User: The target is a response regulator receiver and ANTAR domain protein from Mycolicibacterium.

Target sequence: MHAPLHPDLLSRRSIDVAVGILMALRRCSEDQAFAEIAAAAHRMGLPLGEVTRALIAVADAHSGHTSHRDEALRIWGELFSEHPRR

Starting nanobody, numbered sequentially along the chain: QVQLQESGGGLVQAGGSLRLSCAASGRTSGIPAVGWYRQAPGKEREFVATITPDGDTYYADSVKGRFTISRDNAKNTVYLQMNSLKPEDTAVYYCAAINRDDLDDPGRSPEDNNYWGQGTQVTVSS

This is the structural model for those sequences.
């Protein structure tokens, strides 16, 4: 799973993007967004980087072939509906 | 950096109760999410429960209604109250945590992000 040169940089970027997505959609703090992603990582039994890439794939209309996309849809899919309700 | 210590395991009869503790220490201002996992001999480690700093909880279907996860932020400790224990609950129980502050540390990778405790044995006799 972990590649050499720059895997941590790519994973850190994914984490920051995922945090930003949740902050915007839930209108929550950065710490709250990170905590939600971390809890999802626990539930899925996956590294944080994989969870964040799956969330980004759900948010990105052109991203269709990412591992665990269906699980991320189950967790966060309602946030991406046309008229979300909080 | 962050160290987790589980305690509270032991031998208990079916139908009994145990309370596990996961105490966090080290260079952290807090732990954003803590998860409990368990691993029975010859099986893969499986998720049991997790709690966020805000107190939101999630449980595996196999323990829902019997186990309760809680946290004491002042003590940096997370608890797993296990009631109505069954022989199938026999396993080594591990707590795991993800700490955002340590993702920037040398030698830590977001792809290997959990801090794991050493585990505590829970044995439920029939």
């Amino acid at each position: 799973m972990h590649a050499p040169l720059h895997p941590d940089l790519l994973s850190r970027r994914s984490i920051d993007v995922a945090v930003g997505i949740l902050m915007a959609l839930r209108r929550c703090s950065e710490d709250q967004a990170f905590a939600e992603i971390a809890a999802a990582a626990h539930r899925m039994g996956l590294p944080l980087g994989e969870v964040t890439r799956a969330l980004i794939a759900v948010a990105d209309a052109h991203s269709g072939h990412t591992s665990h996309r269906d699980e991320a849809l189950r967790i966060w899919g309602e946030l991406f509906s046309e008229h979300p309700r909080r | 950096q962050v160290q987790l210590q589980e305690s509270g395991g032991g031998l208990v009869q079916a139908g009994g109760s145990l309370r596990l503790s996961c105490a966090a220490s080290g260079r952290t201002s807090g732990i954003p999410a803590v998860g409990w996992y368990r691993q029975a001999p010859g099986k893969e480690r499986e998720f049991v429960a997790t709690i966020t700093p805000d107190g939101d909880t999630y449980y595996a279907d196999s323990v829902k209604g019997r186990f309760t996860i809680s946290r004491d932020n002042a003590k940096n400790t997370v608890y797993l109250q296990m009631n109505s224990l069954k022989p199938e609950d026999t396993a080594v129980y591990y707590c795991a945590a993800i700490n955002r502050d340590d993702l920037d540390d040398p030698g830590r990778s977001p792809e290997d992000n959990n801090y794991w405790g050493q585990g505590t044995q829970v044995t439920v006799s029939s």

All structures and binding effects here are predicted by computation, not measured.

What happens with the binder mutations Pro110 to Asn and Asn113 to Leu?

Expert: Predicted affinity falls sharply. In the starting CDR3, Pro110 rests against the target's Asp8, Ser11 and Ile15 and shares a backbone hydrogen bond with its Leu48, which binder Asn113 also touches. The mutant cannot be placed reliably on the target, and neither mutation can be blamed alone.

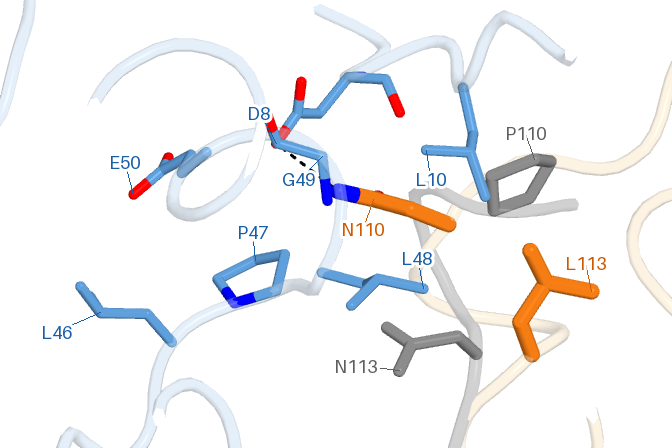
Pro110 to Asn and Asn113 to Leu near target Asp8 and Leu48, with old side chains gray, new ones orange and target residues blue. The close-ups each come from a single predicted structure, whose polar contacts are dashed; the text goes by what most predictions agree on, which may be fewer bonds.

User: What about Ala96 to Thr with Glu111 to Thr?

Expert: This CDR3 pair is predicted to diminish binding. Ala96 only grazes target His42, whereas Glu111 hydrogen-bonds to target Ser11 and forms a salt bridge with target Arg53. Losing that charge pair is a plausible cost, though the mutant's position is uncertain.

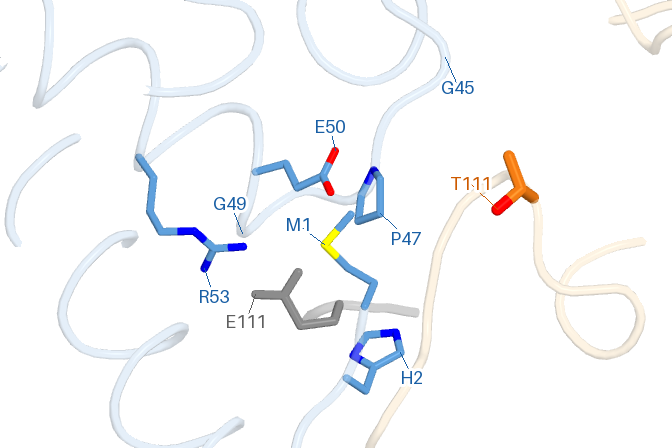
Glu111 to Thr, overlaid on the earlier pose, near target Gly49 and Arg53.

User: And Val34 to Tyr with Ile98 to Leu?

Expert: The mutant comes out behind in the prediction. Val34 in CDR1 hardly reaches the target, but Ile98 in CDR3 nestles among the target's Phe34, Ala38, His42 and Leu48. Leucine branches differently and may fit this largely hydrophobic patch less well, though no dependable structure confirms it.

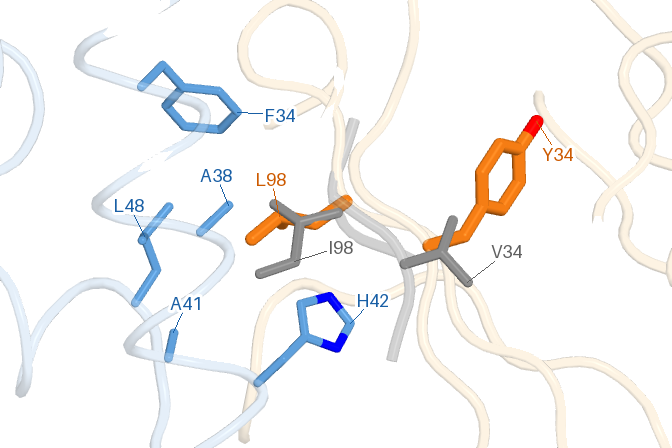
Ile98 to Leu and Val34 to Tyr, with target Phe34, Ala38, His42 and Leu48.

User: How do Ala96 to Lys and Asn114 to Arg fare?

Expert: They are predicted to diminish binding greatly. Both original CDR3 residues lightly touch target His42. Long, positive side chains might crowd that area, but the mutant has no reliable pose to show it.

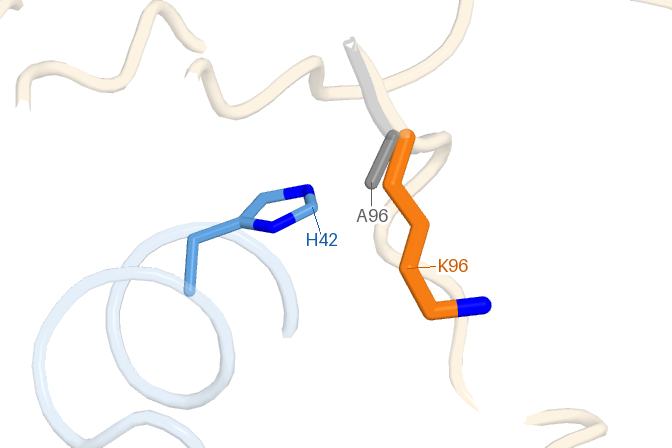
Ala96 to Lys, overlaid on the earlier pose, beside target His42.

User: What does Pro53 to Leu do?

Expert: Predicted affinity rises, and this mutant replaces the start as the running best. Pro53 in CDR2 lies against target Ala35, while the leucine makes no lasting target contact. The contacts therefore don't explain the gain. One possibility is that removing proline's rigid ring lets the loop settle better.

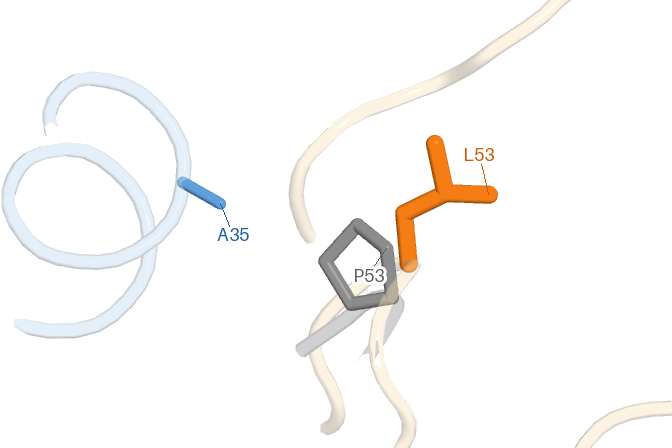
Pro53 to Leu beside target Ala35.

User: With Leu53 in place, what about Thr50 to Ile and Pro110 to Met?

Expert: That mutant comes out far behind in the prediction. Thr50 in CDR2 sits against target Ala39 and His42, and Pro110 makes backbone hydrogen bonds with target Leu48 and Gly49. Extra bulk could disturb either site, but the mutant's placement is too uncertain to say which.

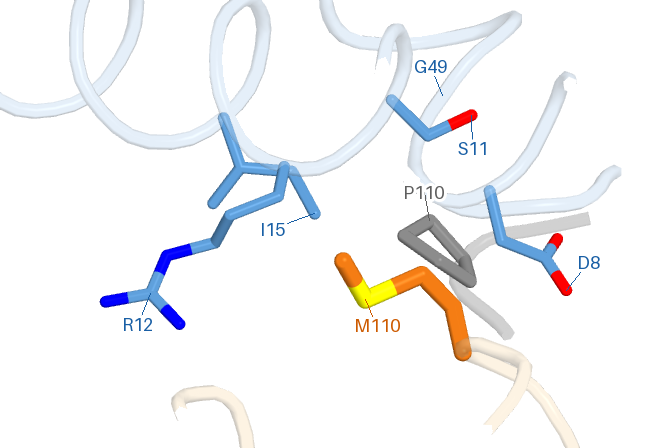
Pro110 to Met among target Ser11, Arg12, Ile15 and Gly49.

User: And Ala97 to Val with Asp104 to Gly?

Expert: Predicted affinity falls. In CDR3, glycine gives up Asp104's salt bridge to target Arg12, and valine loses Ala97's faint contact with target His42. Elsewhere, CDR2 gains contact with target Asp31 and Gln32, while some packing on target Ile15, Ala35 and Ala39 disappears. The lost bridge or a looser loop may contribute, but neither mutation is isolated.

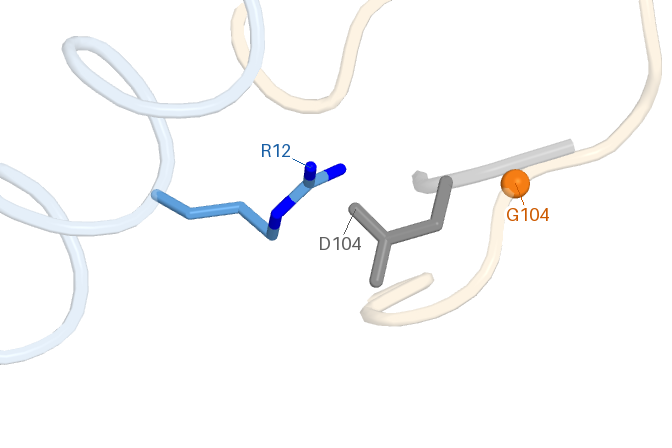
Asp104 to Gly beside target Arg12.

User: What is the effect of Tyr58 to Arg?

Expert: It is predicted to diminish binding severely. This CDR2 tyrosine leans on target Ala39 and Arg43. Arginine instead puts a positive charge close to Arg43, probably trading useful packing for repulsion. Binder Asn113 also loses its hydrogen bond to the backbone of target Leu48.

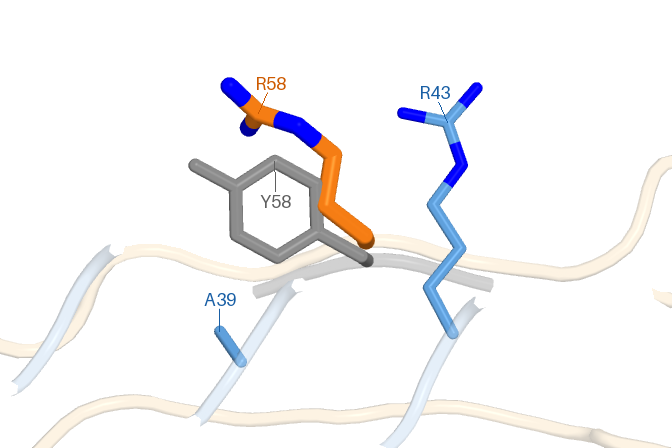
Tyr58 to Arg near target Ala39 and Arg43.

User: How about Asp54 to Tyr with Arg108 to Phe?

Expert: The pair is predicted to boost binding, and both mutations join the running best. In CDR2, Asp54 only brushes target Gln32, whereas tyrosine lies across the target's Asp31, Gln32 and Ala35. In CDR3, Arg108 scarcely meets target Asp8, whereas phenylalanine packs against target Ile15. Binder Arg100 also switches a salt bridge from target Asp16 to Asp31. Both rings turn marginal contacts into packing, which likely helps, though their shares can't be separated.

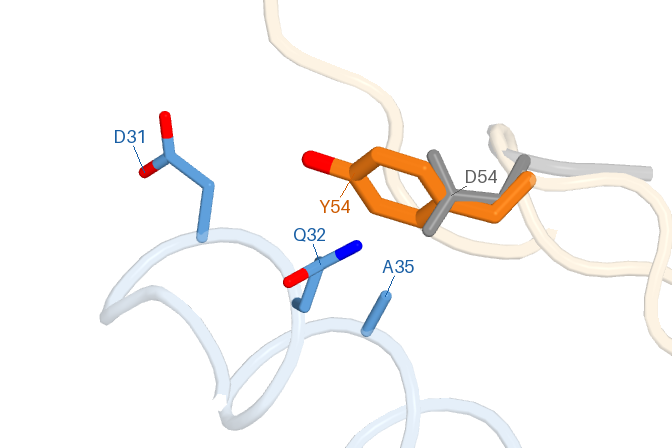
Asp54 to Tyr with target Asp31, Gln32 and Ala35.

User: What about Pro32 to Ala and Leu53 to Ser?

Expert: This mutant comes out ahead in the prediction and becomes the running best. Ala32 in CDR1 keeps proline's contacts with target Phe34 and Ala35 but drops Ala38. Ser53 just reaches target Ala35, where leucine had no stable contact. These small differences don't account for the gain, which may come from loop shape.

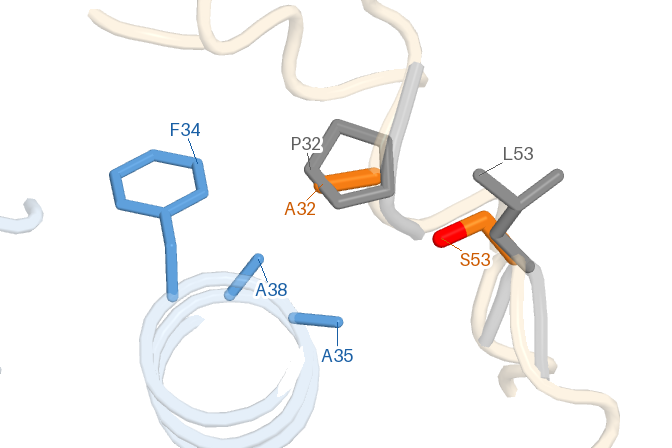
Pro32 to Ala and Leu53 to Ser near target Phe34, Ala35 and Ala38.

User: And Gly35 to His with Arg100 to Tyr?

Expert: Predicted affinity falls steeply. Arg100 in CDR3 lies against target Phe34 and forms salt bridges with target Glu30 and Asp31, which neutral tyrosine cannot replace. Gly35 in CDR1 skims target His42, where a side chain may not fit. Either could matter, and the mutant has no trustworthy pose.

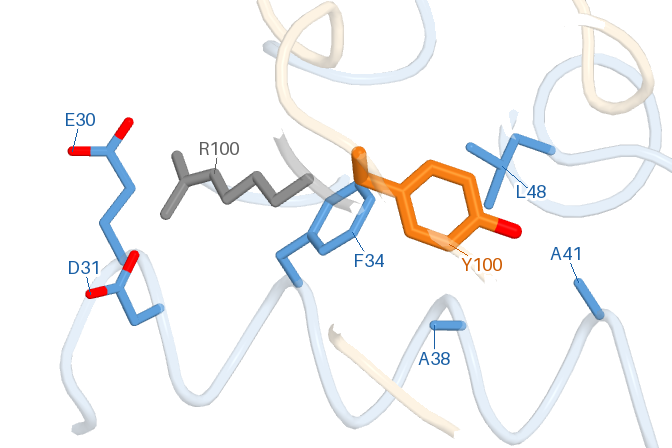
Arg100 to Tyr, overlaid on the earlier pose, near target Glu30, Asp31 and Phe34.

User: What does Thr50 to Arg do alone?

Expert: It comes out far behind in the prediction. Thr50 fits against target Ala39 and His42 and hydrogen-bonds to the histidine. The mutant cannot be positioned with confidence, but arginine is probably too large. A tight space would also fit the earlier loss involving isoleucine here.

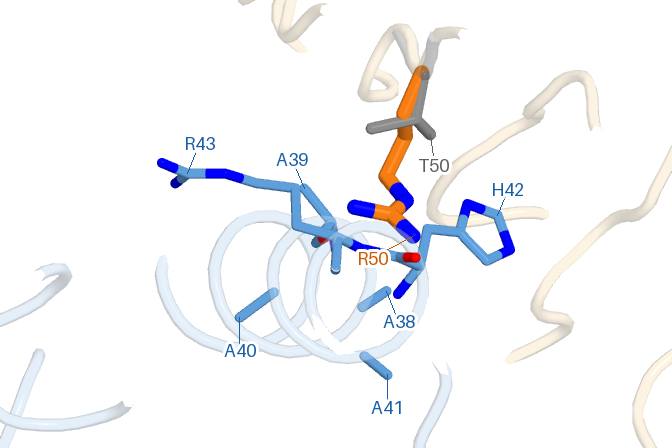
Thr50 to Arg, overlaid on the earlier pose, near target Ala39, His42 and Arg43.

User: How do Asp104 to Leu and Pro110 to Thr compare?

Expert: Predicted affinity is about level, so the running best stays. Asp104 by now only grazes target Arg12, leaving little for leucine to lose. Thr110 trades proline's backbone hydrogen bonds with target Leu48 and Gly49 for bonds to target Asp8. Binder Leu103 gains packing on target Ile15 and Leu48 as binder Phe108 leaves Ile15, so the changes may cancel.

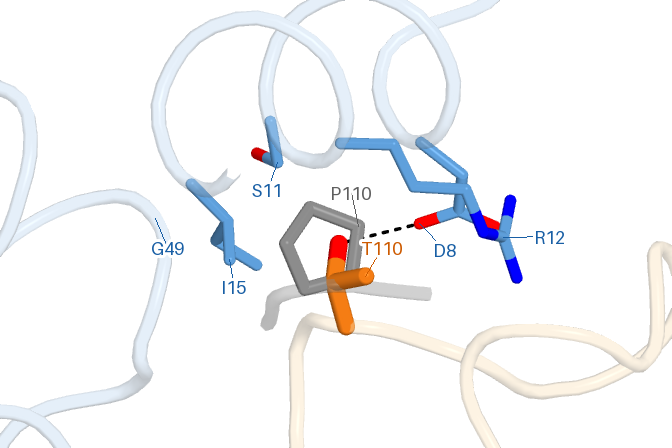
Pro110 to Thr among target Asp8, Ser11 and Arg12.

User: What about Val34 to Asp with Arg100 to Thr?

Expert: They are predicted to diminish binding heavily. The binder shifts, and Thr100 merely brushes target Ser11, with the salt bridges to target Glu30 and Asp31 gone. Binder Thr50 also loses its hydrogen bond to target His42. Losing arginine is a likely cause, although Asp34, which finds no steady partner on the target, might also unsettle the nanobody's fold.

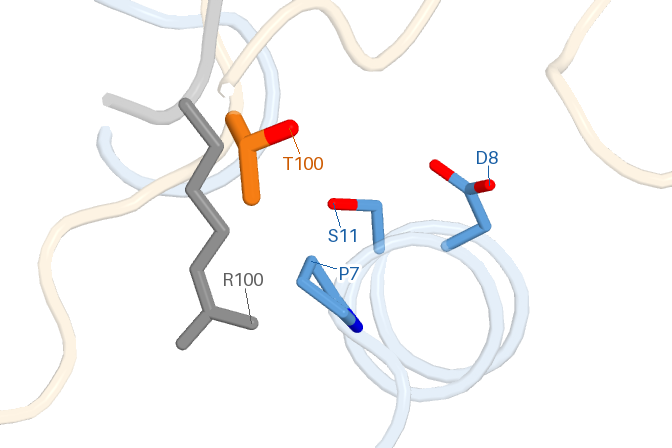
Arg100 to Thr, with the old binder overlaid on the new pose, near target Pro7, Asp8 and Ser11.

User: And Ile98 to Val?

Expert: The prediction is essentially a tie, and Ile98 stays. Valine touches the same target residues: Phe34, Ala38, His42 and Leu48. Like isoleucine and unlike leucine, it branches next to the backbone, which may be the shape this patch prefers.

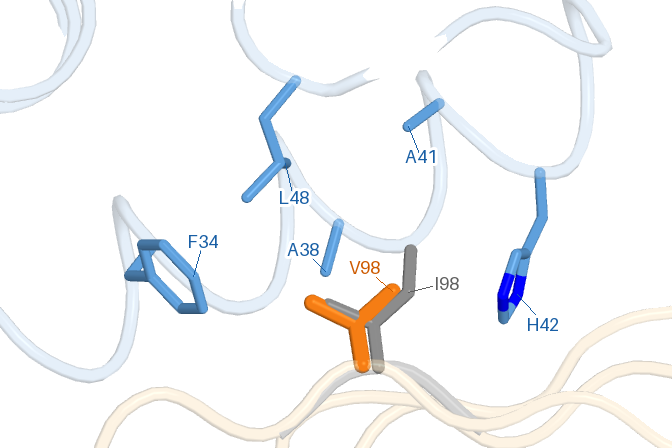
Ile98 to Val among target Phe34, Ala38, His42 and Leu48.

User: What happens with Asp104 to Glu and Pro110 to Leu?

Expert: Predicted binding hardly changes, and neither is kept. Glu104 holds no lasting target contact. Leu110 loses proline's backbone hydrogen bonds but packs against target Asp8, Ser11 and Arg12. Proline thus seems replaceable, so the earlier losses involving it may reflect the particular substitutes or their partner mutations.

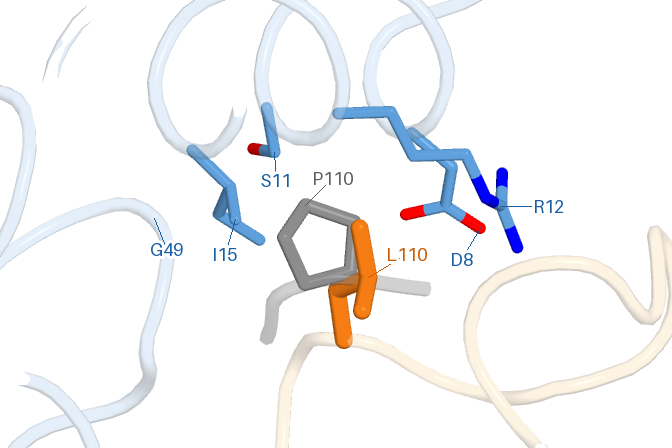
Pro110 to Leu among target Asp8, Ser11 and Arg12.

User: And Val34 to Tyr with Ser53 to His?

Expert: Predicted affinity holds roughly steady, leaving the running best unchanged. Tyr34, like valine, only skims target His42. Binder His53 and Tyr54 gain hydrogen bonds to target Asp31, while binder Ala32 loses contact with target Ala35. Tolerance of Tyr34 here hints that Ile98 to Leu drove the loss when those two were paired.

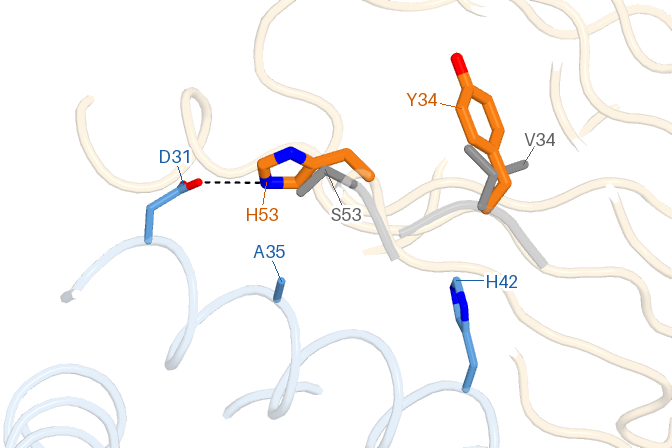
Ser53 to His and Val34 to Tyr, with target Asp31, Ala35 and His42.

User: Which design is best overall?

Expert: The one carrying Pro32 to Ala, Pro53 to Ser (by way of Leu), Asp54 to Tyr and Arg108 to Phe. It comes out far ahead of the start in the prediction, with a confidently modelled interface.

Its sequence: QVQLQESGGGLVQAGGSLRLSCAASGRTSGIAAVGWYRQAPGKEREFVATITSYGDTYYADSVKGRFTISRDNAKNTVYLQMNSLKPEDTAVYYCAAINRDDLDDPGFSPEDNNYWGQGTQVTVSS

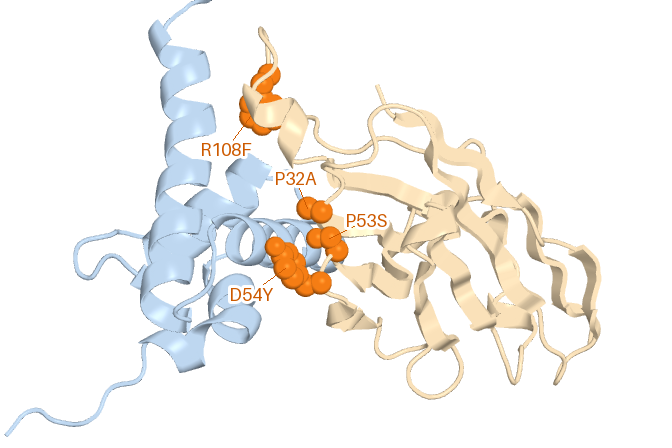
The whole final complex, with the target pale blue, the binder pale orange and side chains that differ from the start as orange spheres.

User: What does this target want from a binder?

Expert: The predictions favor a close fit around target His42, supplied by a small Thr50, the framework rings of Tyr37 and Phe47, and isoleucine or valine at binder position 98. They also favor matched charges, with binder Arg100 facing target Glu30 and Asp31, and binder Glu111 facing target Arg53. Aromatic side chains suit binder position 54 against target Asp31, Gln32 and Ala35, position 58 against target Ala39 and Arg43, and position 108 against target Ile15. Alanine at binder position 32 with serine at 53 does well, while 104 and 110 accept some substitutions.

The clearest thing to avoid is arginine at binder position 50 or 58. Paired mutations also argue, less directly, against removing the charges at 100 and 111, replacing Asn113, putting an acid at 34, or adding bulk at 35, 96 and 114 beside the target's His42.